# Side-chain substitutions in a minibinder against a bacterial cupin protein

The target is a cupin domain-containing protein from Pseudomonadota, possibly just one domain of it. The starting binder, 68 residues in two helices, lies against a helical stretch where hydrophobic side chains mix with lysines and arginines.

Target sequence: MITDKFQYLEPDFSTKSSLTSLKQYLKDRIEYFHGMRSAIRYGVGLALATSIIGSVHAEDATIRTIKPGSITLTPQMAGPSSAYVVGGAQQAGLYVITALYPAGVKSKPHVHPDQRIMTVISGTFYAGTGDKFDENKVQALEPGSILVIPPNTLHWGWAKDGDVVVEEVGIGPTGTHFPSTGAGQ

Starting binder: SKKEKEKEERIKLLDELIKQYSEIIKIIAAASKIATDPGDRDDLDELMDMANNGKNETKIQREEVAAE

Structure prediction before any mutation:
Amino acid sequence: MITDKFQYLEPDFSTKSSLTSLKQYLKDRIEYFHGMRSAIRYGVGLALATSIIGSVHAEDATIRTIKPGSITLTPQMAGPSSAYVVGGAQQAGLYVITALYPAGVKSKPHVHPDQRIMTVISGTFYAGTGDKFDENKVQALEPGSILVIPPNTLHWGWAKDGDVVVEEVGIGPTGTHFPSTGAGQ
Amino acid sequence: SKKEKEKEERIKLLDELIKQYSEIIKIIAAASKIATDPGDRDDLDELMDMANNGKNETKIQREEVAAE
Repeated sequence: MITDKFQYLEPDFSTKSSLTSLKQYLKDRIEYFHGMRSAIRYGVGLALATSIIGSVHAEDATIRTIKPGSITLTPQMAGPSSAYVVGGAQQAGLYVITALYPAGVKSKPHVHPDQRIMTVISGTFYAGTGDKFDENKVQALEPGSILVIPPNTLHWGWAKDGDVVVEEVGIGPTGTHFPSTGAGQ
Repeated sequence: SKKEKEKEERIKLLDELIKQYSEIIKIIAAASKIATDPGDRDDLDELMDMANNGKNETKIQREEVAAE
């Protein structure tokens, strides 16, 4: 049973001596789950899905439909929550990201190596630029607004007036990089 | 039918995988609350993104299978 394999290890936070071991464990488990997901996708009709890691991608020639309800973004107050709906950060080709900014949330100033196109799906997105938050130097963007973010351009967003959902599209590989945070340097 | 049985098995596997991603997300969130080193926090943020991405991709795949 796939369930038994997934439930073998129970981490203990109360006595952990180093986060290094926990981070490696989590990374290994997430990579294993990614492999299993791929095996299930390309192993249609196969009894060996649990043994296939890094399997060959099967061509999908049909129109794919992704409904809003199929995406769960866990709200967090430290910054937006996001997920790739199409593609992935390390993957060449088109990607689509959906992101949720809960009311009051700001993203940290950041850059992407590629050009990114952001569309406001719901709520009012307050866009800022530069390496510092400046609540007086923001542009309010209503649903339907499009923001074209050039490569390596510092920017941040703010859900000042309530929850905001945005969609981001670009050509991968991509990523999010934060400038140095050497405060008092 | 055989096809319907295979579909049900794939959905069950995807549901279990979603559960596993959810458990990992809980562990990462707990670790993030106790981490004080900026490097640890950055690493945990990356792991959280990877886990959320995996969970959402799995949910999308589940809906695709259900619509077959």

All structures and effects on binding here are computed from a model of the interface, and none is measured. Each candidate is made from and compared with the template, the best design up to that point.

## Arg10Gln and Lys59Ser

Binder Arg10 grazes target Ile40, while binder Lys59 has no lasting contact. The pair is predicted to be tolerated, and the template stays. In a shifted pose, Gln10 hydrogen-bonds to the target's Ile40 backbone and Ser59 brushes target Ser70, with no apparent net benefit.

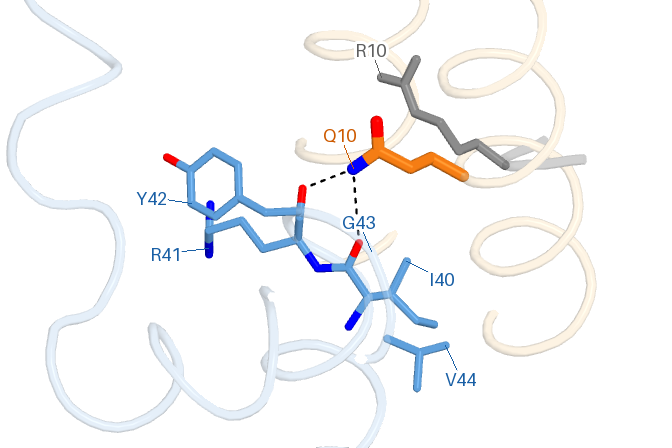
Arg10Gln near target Ile40 and Arg41, with the old side chain gray, the new one orange and target residues blue. Here and below, any dashes link polar atoms that lie close in one sampled model; only those that persist from model to model count as bonds in the text.

## Gly54Ala and Gln61Met

Binder Gly54 lightly touches target His34 and Arg37, and binder Gln61 rests against target Arg41. Together the substitutions are predicted to be damaging and are dropped. No reliable placement emerges. An added methyl might crowd a close approach at 54, but either change could be responsible.

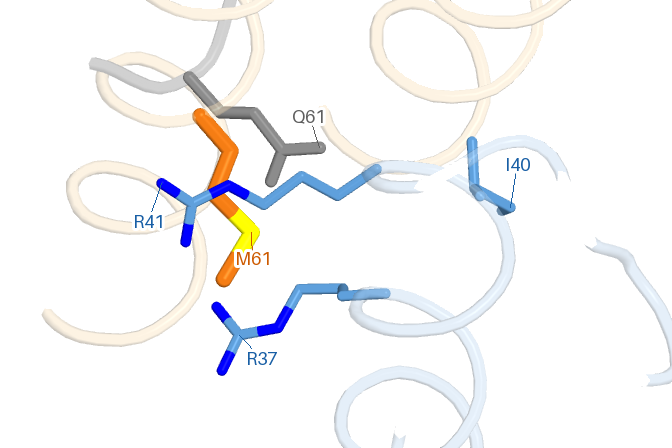
Gln61Met beside target Arg37, Ile40 and Arg41.

## Glu16Ala and Gln61Phe

Binder Glu16 has no regular partner, and Gln61 leans on target Arg41. This candidate is predicted to be advantageous and becomes the template. Phe61 covers both target Ile40 and Arg41, and the binder resettles so that its Gly54 backbone and Thr58 hydrogen-bond to target Arg37. An aromatic ring plausibly suits an isoleucine beside a long arginine side chain, though Ala16, still out of contact, may help by favoring helix.

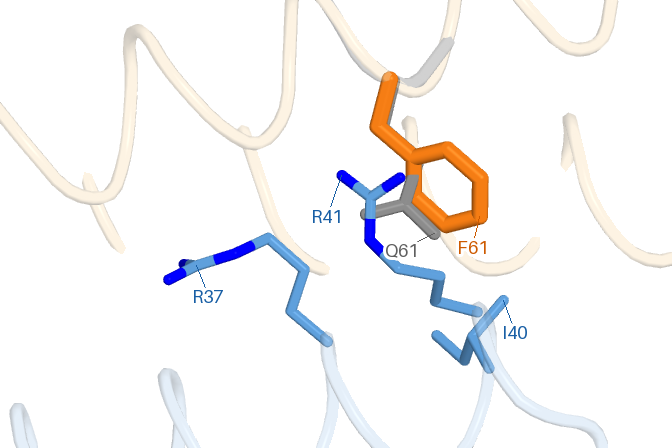
Gln61Phe near target Arg37, Ile40 and Arg41, with the old binder superimposed on the new pose.

## Gln20Trp and Leu47Gln

Binder Gln20 contacts target Phe33, while binder Leu47 nestles among target Lys23, Leu26, Lys27 and Ile30. The combination is predicted to be damaging and is discarded. The model cannot place it with confidence. Glutamine may be too polar for leucine's greasy seat, or tryptophan too bulky at 20.

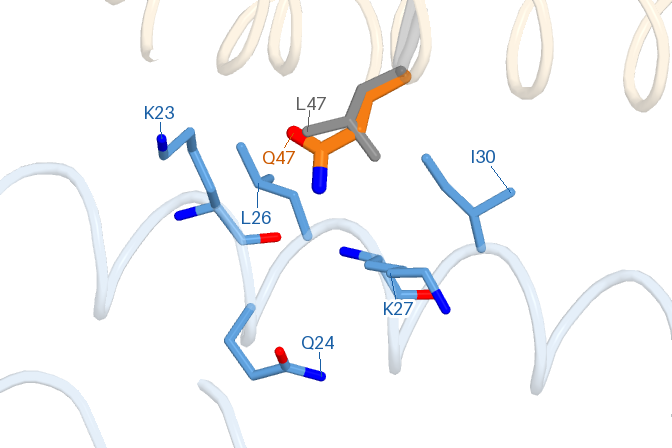
Leu47Gln among target Lys23, Leu26, Lys27 and Ile30, overlaid on the earlier pose.

## Asp49Gln and Glu63Asn

Neither binder acid touches the target consistently. Replacing both is predicted to be advantageous, giving a new template. Asn63 hydrogen-bonds to the target's Ser70 backbone and Thr72, while Gln49 remains unengaged. The binder also moves, bringing its Asn56 to target Leu73 and Ser82. A neutral amide can both donate and accept hydrogen bonds, which may help it engage this second surface.

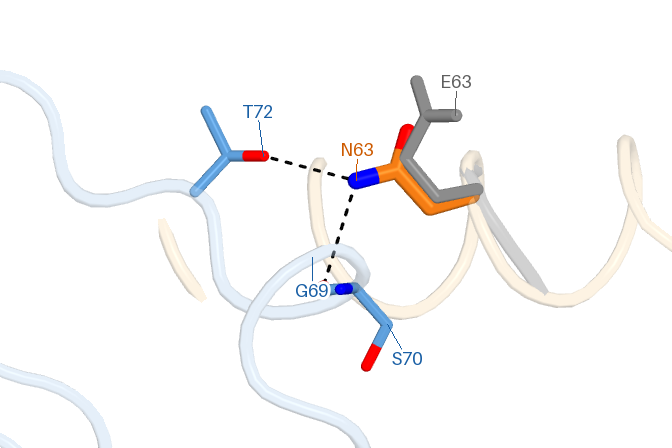
Glu63Asn near target Gly69, Ser70 and Thr72, with the old binder superimposed on the new pose.

## Glu6Gln and Ile28Val

Binder Glu6 makes no dependable contact, and binder Ile28 sits against target Leu26. These substitutions are predicted to be tolerated but are not kept. Gln6 stays free, the shorter Val28 only skims target Leu26, and some contacts around target Ser70, Thr72 and Ser82 fade. Full contact at 28 seems dispensable.

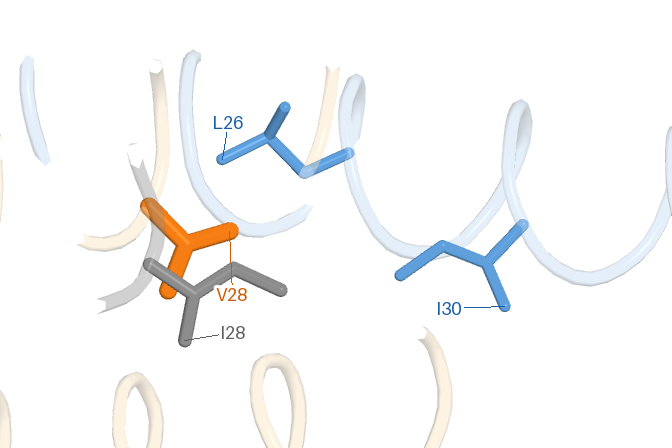
Ile28Val beside target Leu26 and Ile30.

## Phe61Gln and Asn63Glu

Binder Phe61 spans target Ile40 and Arg41, and binder Asn63 bonds to target Ser70 and Thr72. Restoring the starting residues is predicted to be damaging, so the template stands. Gln61 keeps only target Arg41, Glu63 merely grazes target Ser70, and the hydrogen bonds from binder Gly54 and Thr58 to target Arg37 disappear. At least one of the two replaced residues probably contributed to the earlier gains.

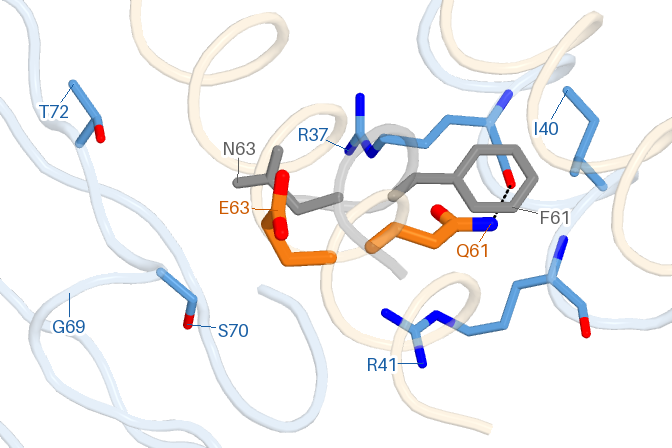
Phe61Gln and Asn63Glu with target Ile40, Arg41, Ser70 and Thr72.

## Leu13Glu and Met50Glu

Binder Leu13 now only brushes target Ile40, while binder Met50 lies against target Ile30. The pair is predicted to be strongly advantageous and is carried forward. Glu13 meets target Ile40 more fully, and Glu50 skims target Ile30 and His34. Elsewhere, binder Asp42 and Glu46 reach target Phe178, and binder Gln49 reaches target Thr176. The local contacts hardly explain so large a gain, but added negative charge may suit this basic surface.

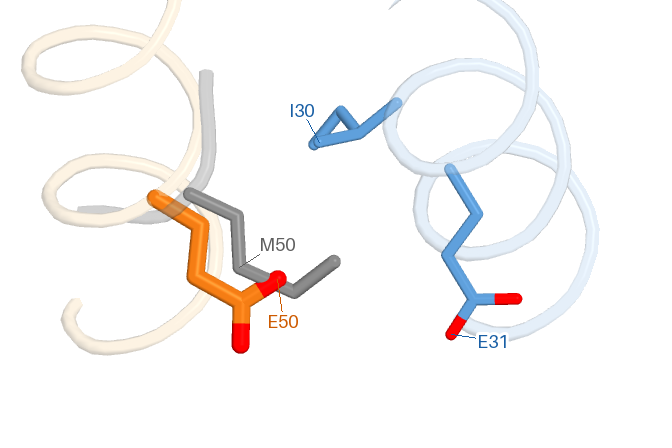
Met50Glu near target Ile30 and Glu31.

## Tyr21Leu and Phe61Glu

Binder Tyr21 contacts target Phe33 and His34, hydrogen-bonding to His34 and Arg37. Binder Phe61 covers target Ile40 and Arg41. Predicted to be severely damaging, this candidate is set aside. Leu21 retains only target Phe33, and Glu61 trades target Ile40 for a salt bridge with Arg41. The new charge pair apparently cannot make up for losing the rings and tyrosine's hydroxyl.

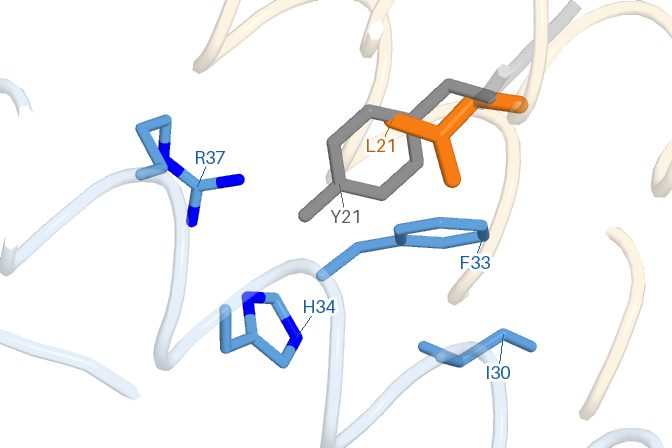
Tyr21Leu among target Ile30, Phe33, His34 and Arg37.

## Gln49Leu and Asn56Thr

Binder Gln49 touches target Thr176. Binder Asn56 rests by target Leu73 and hydrogen-bonds to target Ser81 and the Thr74 and Ser82 backbones. The change is predicted to be highly damaging and is not adopted. Leu49 only grazes target Gln76 and Pro80, while Thr56 bonds to the target's Thr72 backbone and touches Ala83. Threonine probably cannot reproduce the amide's network, although Leu49 may share the blame.

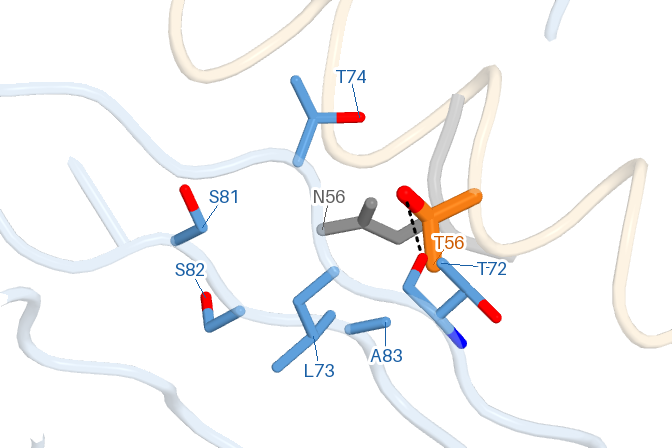
Asn56Thr near target Thr72, Thr74, Ser81 and Ser82.

## Asp40Glu and Lys59Ala

Binder Asp40 touches target Leu19 and forms a salt bridge with target Lys23. Binder Lys59 contacts target Thr72 and bonds to Thr74. This pair is predicted to be advantageous and joins the template. Glu40 keeps both partners and also lies along the target lysine, while Ala59 retains only target Thr72. Glutamate's extra reach, alanine's helix preference or the removal of a positive charge could each help.

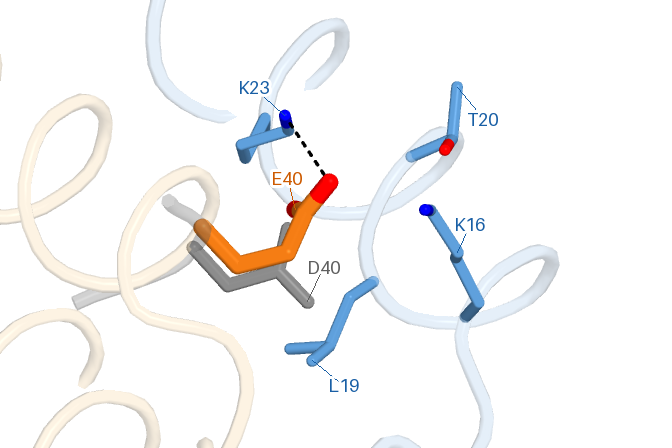
Asp40Glu beside target Leu19 and Lys23.

## Leu17Phe and Asp45Trp

Binder Leu17 fits among target Phe33, Met36 and Arg37. Binder Asp45 pairs with target Lys108 and touches Phe178. Enlarging both is predicted to be very damaging, and neither is kept. The binder's position becomes uncertain, perhaps through crowding at either site or loss of the salt bridge.

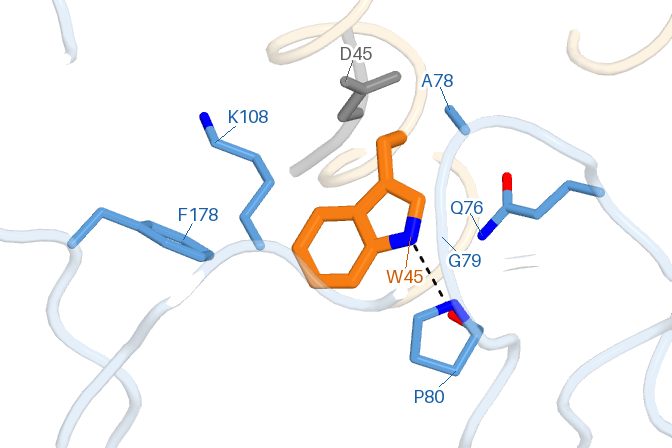
Asp45Trp near target Pro80, Lys108 and Phe178.

## Met48Gln and Asn63Ser

Binder Met48 grazes target Gln76, and binder Asn63 bonds to target Ser70 and Thr72. The substitutions are predicted to be damaging, leaving the template unchanged. Gln48 finds target Ala78, but Ser63 only brushes target Ser70, and binder Asp42 loses target Phe178 and Ser180. Serine may be too short to make asparagine's hydrogen bonds.

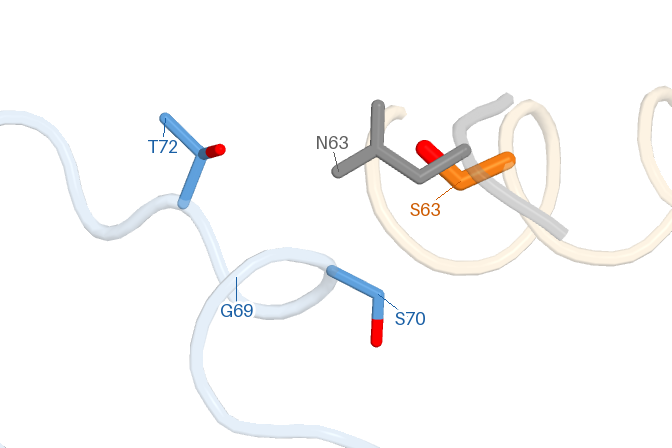
Asn63Ser near target Gly69, Ser70 and Thr72.

## Asn52Tyr and Phe61Gly

Binder Asn52 contacts target Gln76 and hydrogen-bonds to target Ser81 and the Ser82 backbone, while binder Phe61 lies over target Ile40 and Arg41. This candidate is predicted to be heavily damaging and goes no further. Tyr52 touches target Thr74 and Gln76 without those bonds, and Gly61 scarcely reaches target Arg41. Both sites lose contacts, and glycine may also loosen the helix.

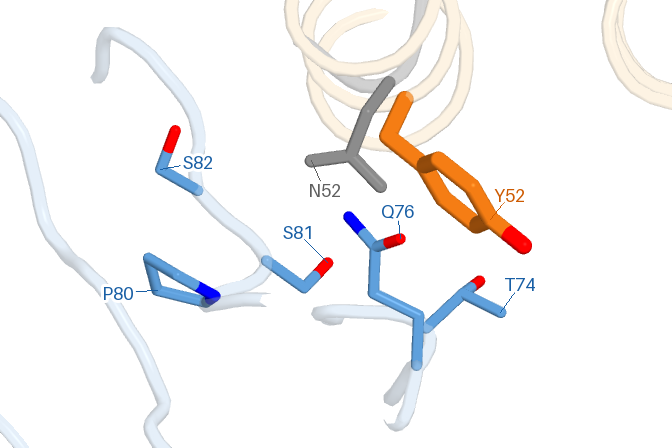
Asn52Tyr among target Thr74, Gln76, Ser81 and Ser82.

## Leu14Gly and Phe61Tyr

Binder Leu14 and Phe61 both press against target Ile40, with Phe61 also on target Arg41. Changing them is predicted to be severely damaging, so both stay. Gly14 hardly meets target Ile40, and Tyr61 contacts target Arg37 and Arg41 instead. Uncovering the isoleucine is a plausible cause, but glycine's cost to the helix prevents a verdict on tyrosine alone.

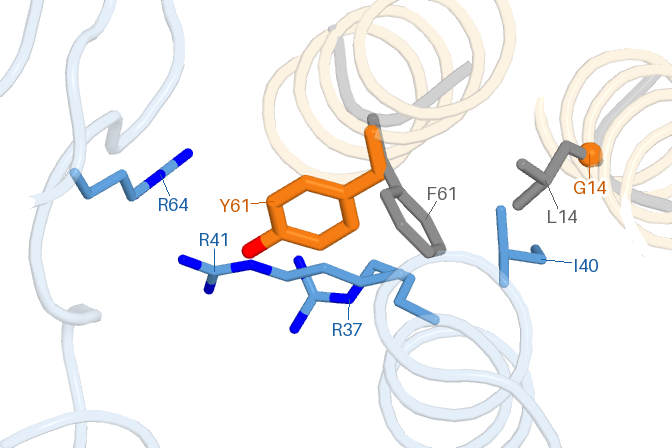
Phe61Tyr and Leu14Gly around target Arg37, Ile40 and Arg41.

## Ala59Ser and Phe61Gln

Binder Ala59 sits against target Thr72, and binder Phe61 against target Ile40 and Arg41. The pair is predicted to be strongly damaging and is dropped. Ser59 keeps its partner, whereas Gln61 again misses target Ile40, and the binder's Glu40 loses its salt bridge to target Lys23. Serine at 59 was tolerated in an earlier pairing and pose, so the missing ring is the likelier cause.

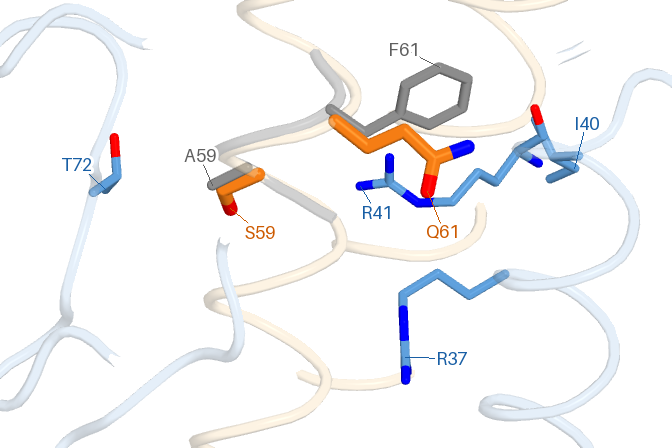
Phe61Gln and Ala59Ser with target Ile40, Arg41 and Thr72.

## Asn56Met and Glu57Asp

Binder Asn56 bonds to target Thr74, Ser81 and Ser82. Binder Glu57 forms a salt bridge with target Arg37, touches target Ala83 and bonds to the target's Tyr84 backbone. The substitutions are predicted to be highly damaging and are rejected. The binder slides, Met56 has no stable partner, and Asp57 touches target Arg37 without the salt bridge. Methionine lacks the amide and aspartate is shorter, so both anchors may be compromised.

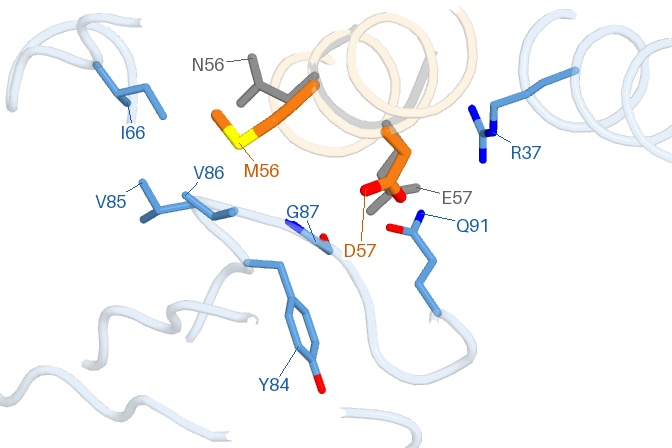
Asn56Met and Glu57Asp with target Arg37, Tyr84 and Val85, the old binder superimposed on the new pose.

## Ile34Glu and Gln49Met

Binder Ile34 contacts target Phe13, and binder Gln49 touches and hydrogen-bonds to target Thr176. These changes are predicted to be tolerated, and the template is retained. Glu34 and Met49 keep the same neighbors, though the hydrogen bond goes. That bond seems optional, which points toward Asn56Thr as the larger problem in the earlier pairing with Gln49Leu.

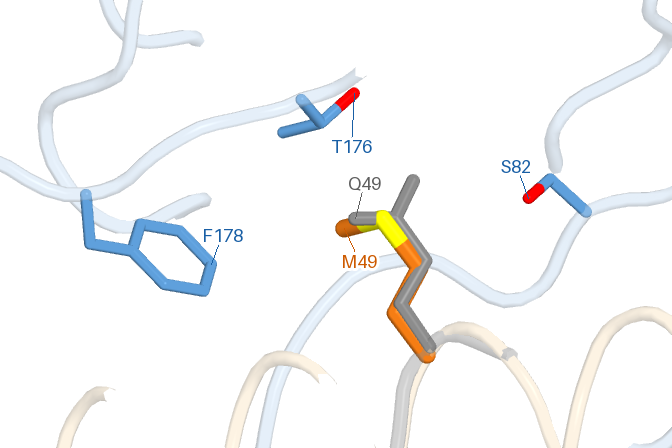
Gln49Met near target Ser82, Thr176 and Phe178.

## The overall best design

The best design is the template established by Asp40Glu and Lys59Ala. It also carries Leu13Glu, Glu16Ala, Asp49Gln, Met50Glu, Gln61Phe and Glu63Asn. It is predicted to bind far better than the start, with a confidently modelled interface.

Final binder: SKKEKEKEERIKELDALIKQYSEIIKIIAAASKIATDPGERDDLDELMQEANNGKNETAIFRNEVAAE

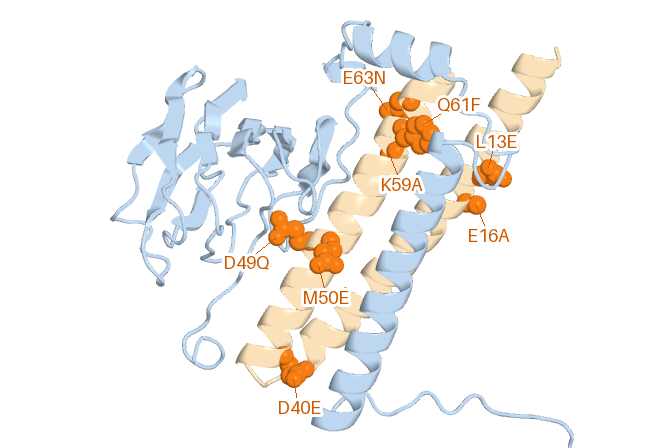
The final complex, with the target pale blue, the binder pale orange and side chains that differ from the start as orange spheres.

## What this target wants from a binder

Because substitutions came in pairs, individual preferences are inferences. Along the target's helical face, the predictions favor leucines at binder positions 14, 17 and 47, with Tyr21 bonding to target His34 and Arg37. Phe61 over target Ile40 and Arg41 has the most consistent support, since every candidate replacing it fares worse.

The neighboring loops and strands appear to want amides at binder positions 52, 56 and 63 that can bond to backbone and hydroxyl groups. Binder acids meet the target's basic residues: Glu40 and Asp43 at Lys23, Asp42 and Asp45 at Lys108, Glu57 at Arg37, and Glu64 at Arg41 and Arg64. Glutamates at 13 and 50 are favored as a pair, while 6, 10, 28, 34 and 49 allow some variation.

The predictions argue against introducing glycine at helical contacts, adding large aromatics at already fitted positions, making Leu47 polar, and shortening or replacing the side chains that hold the hydrogen-bond networks.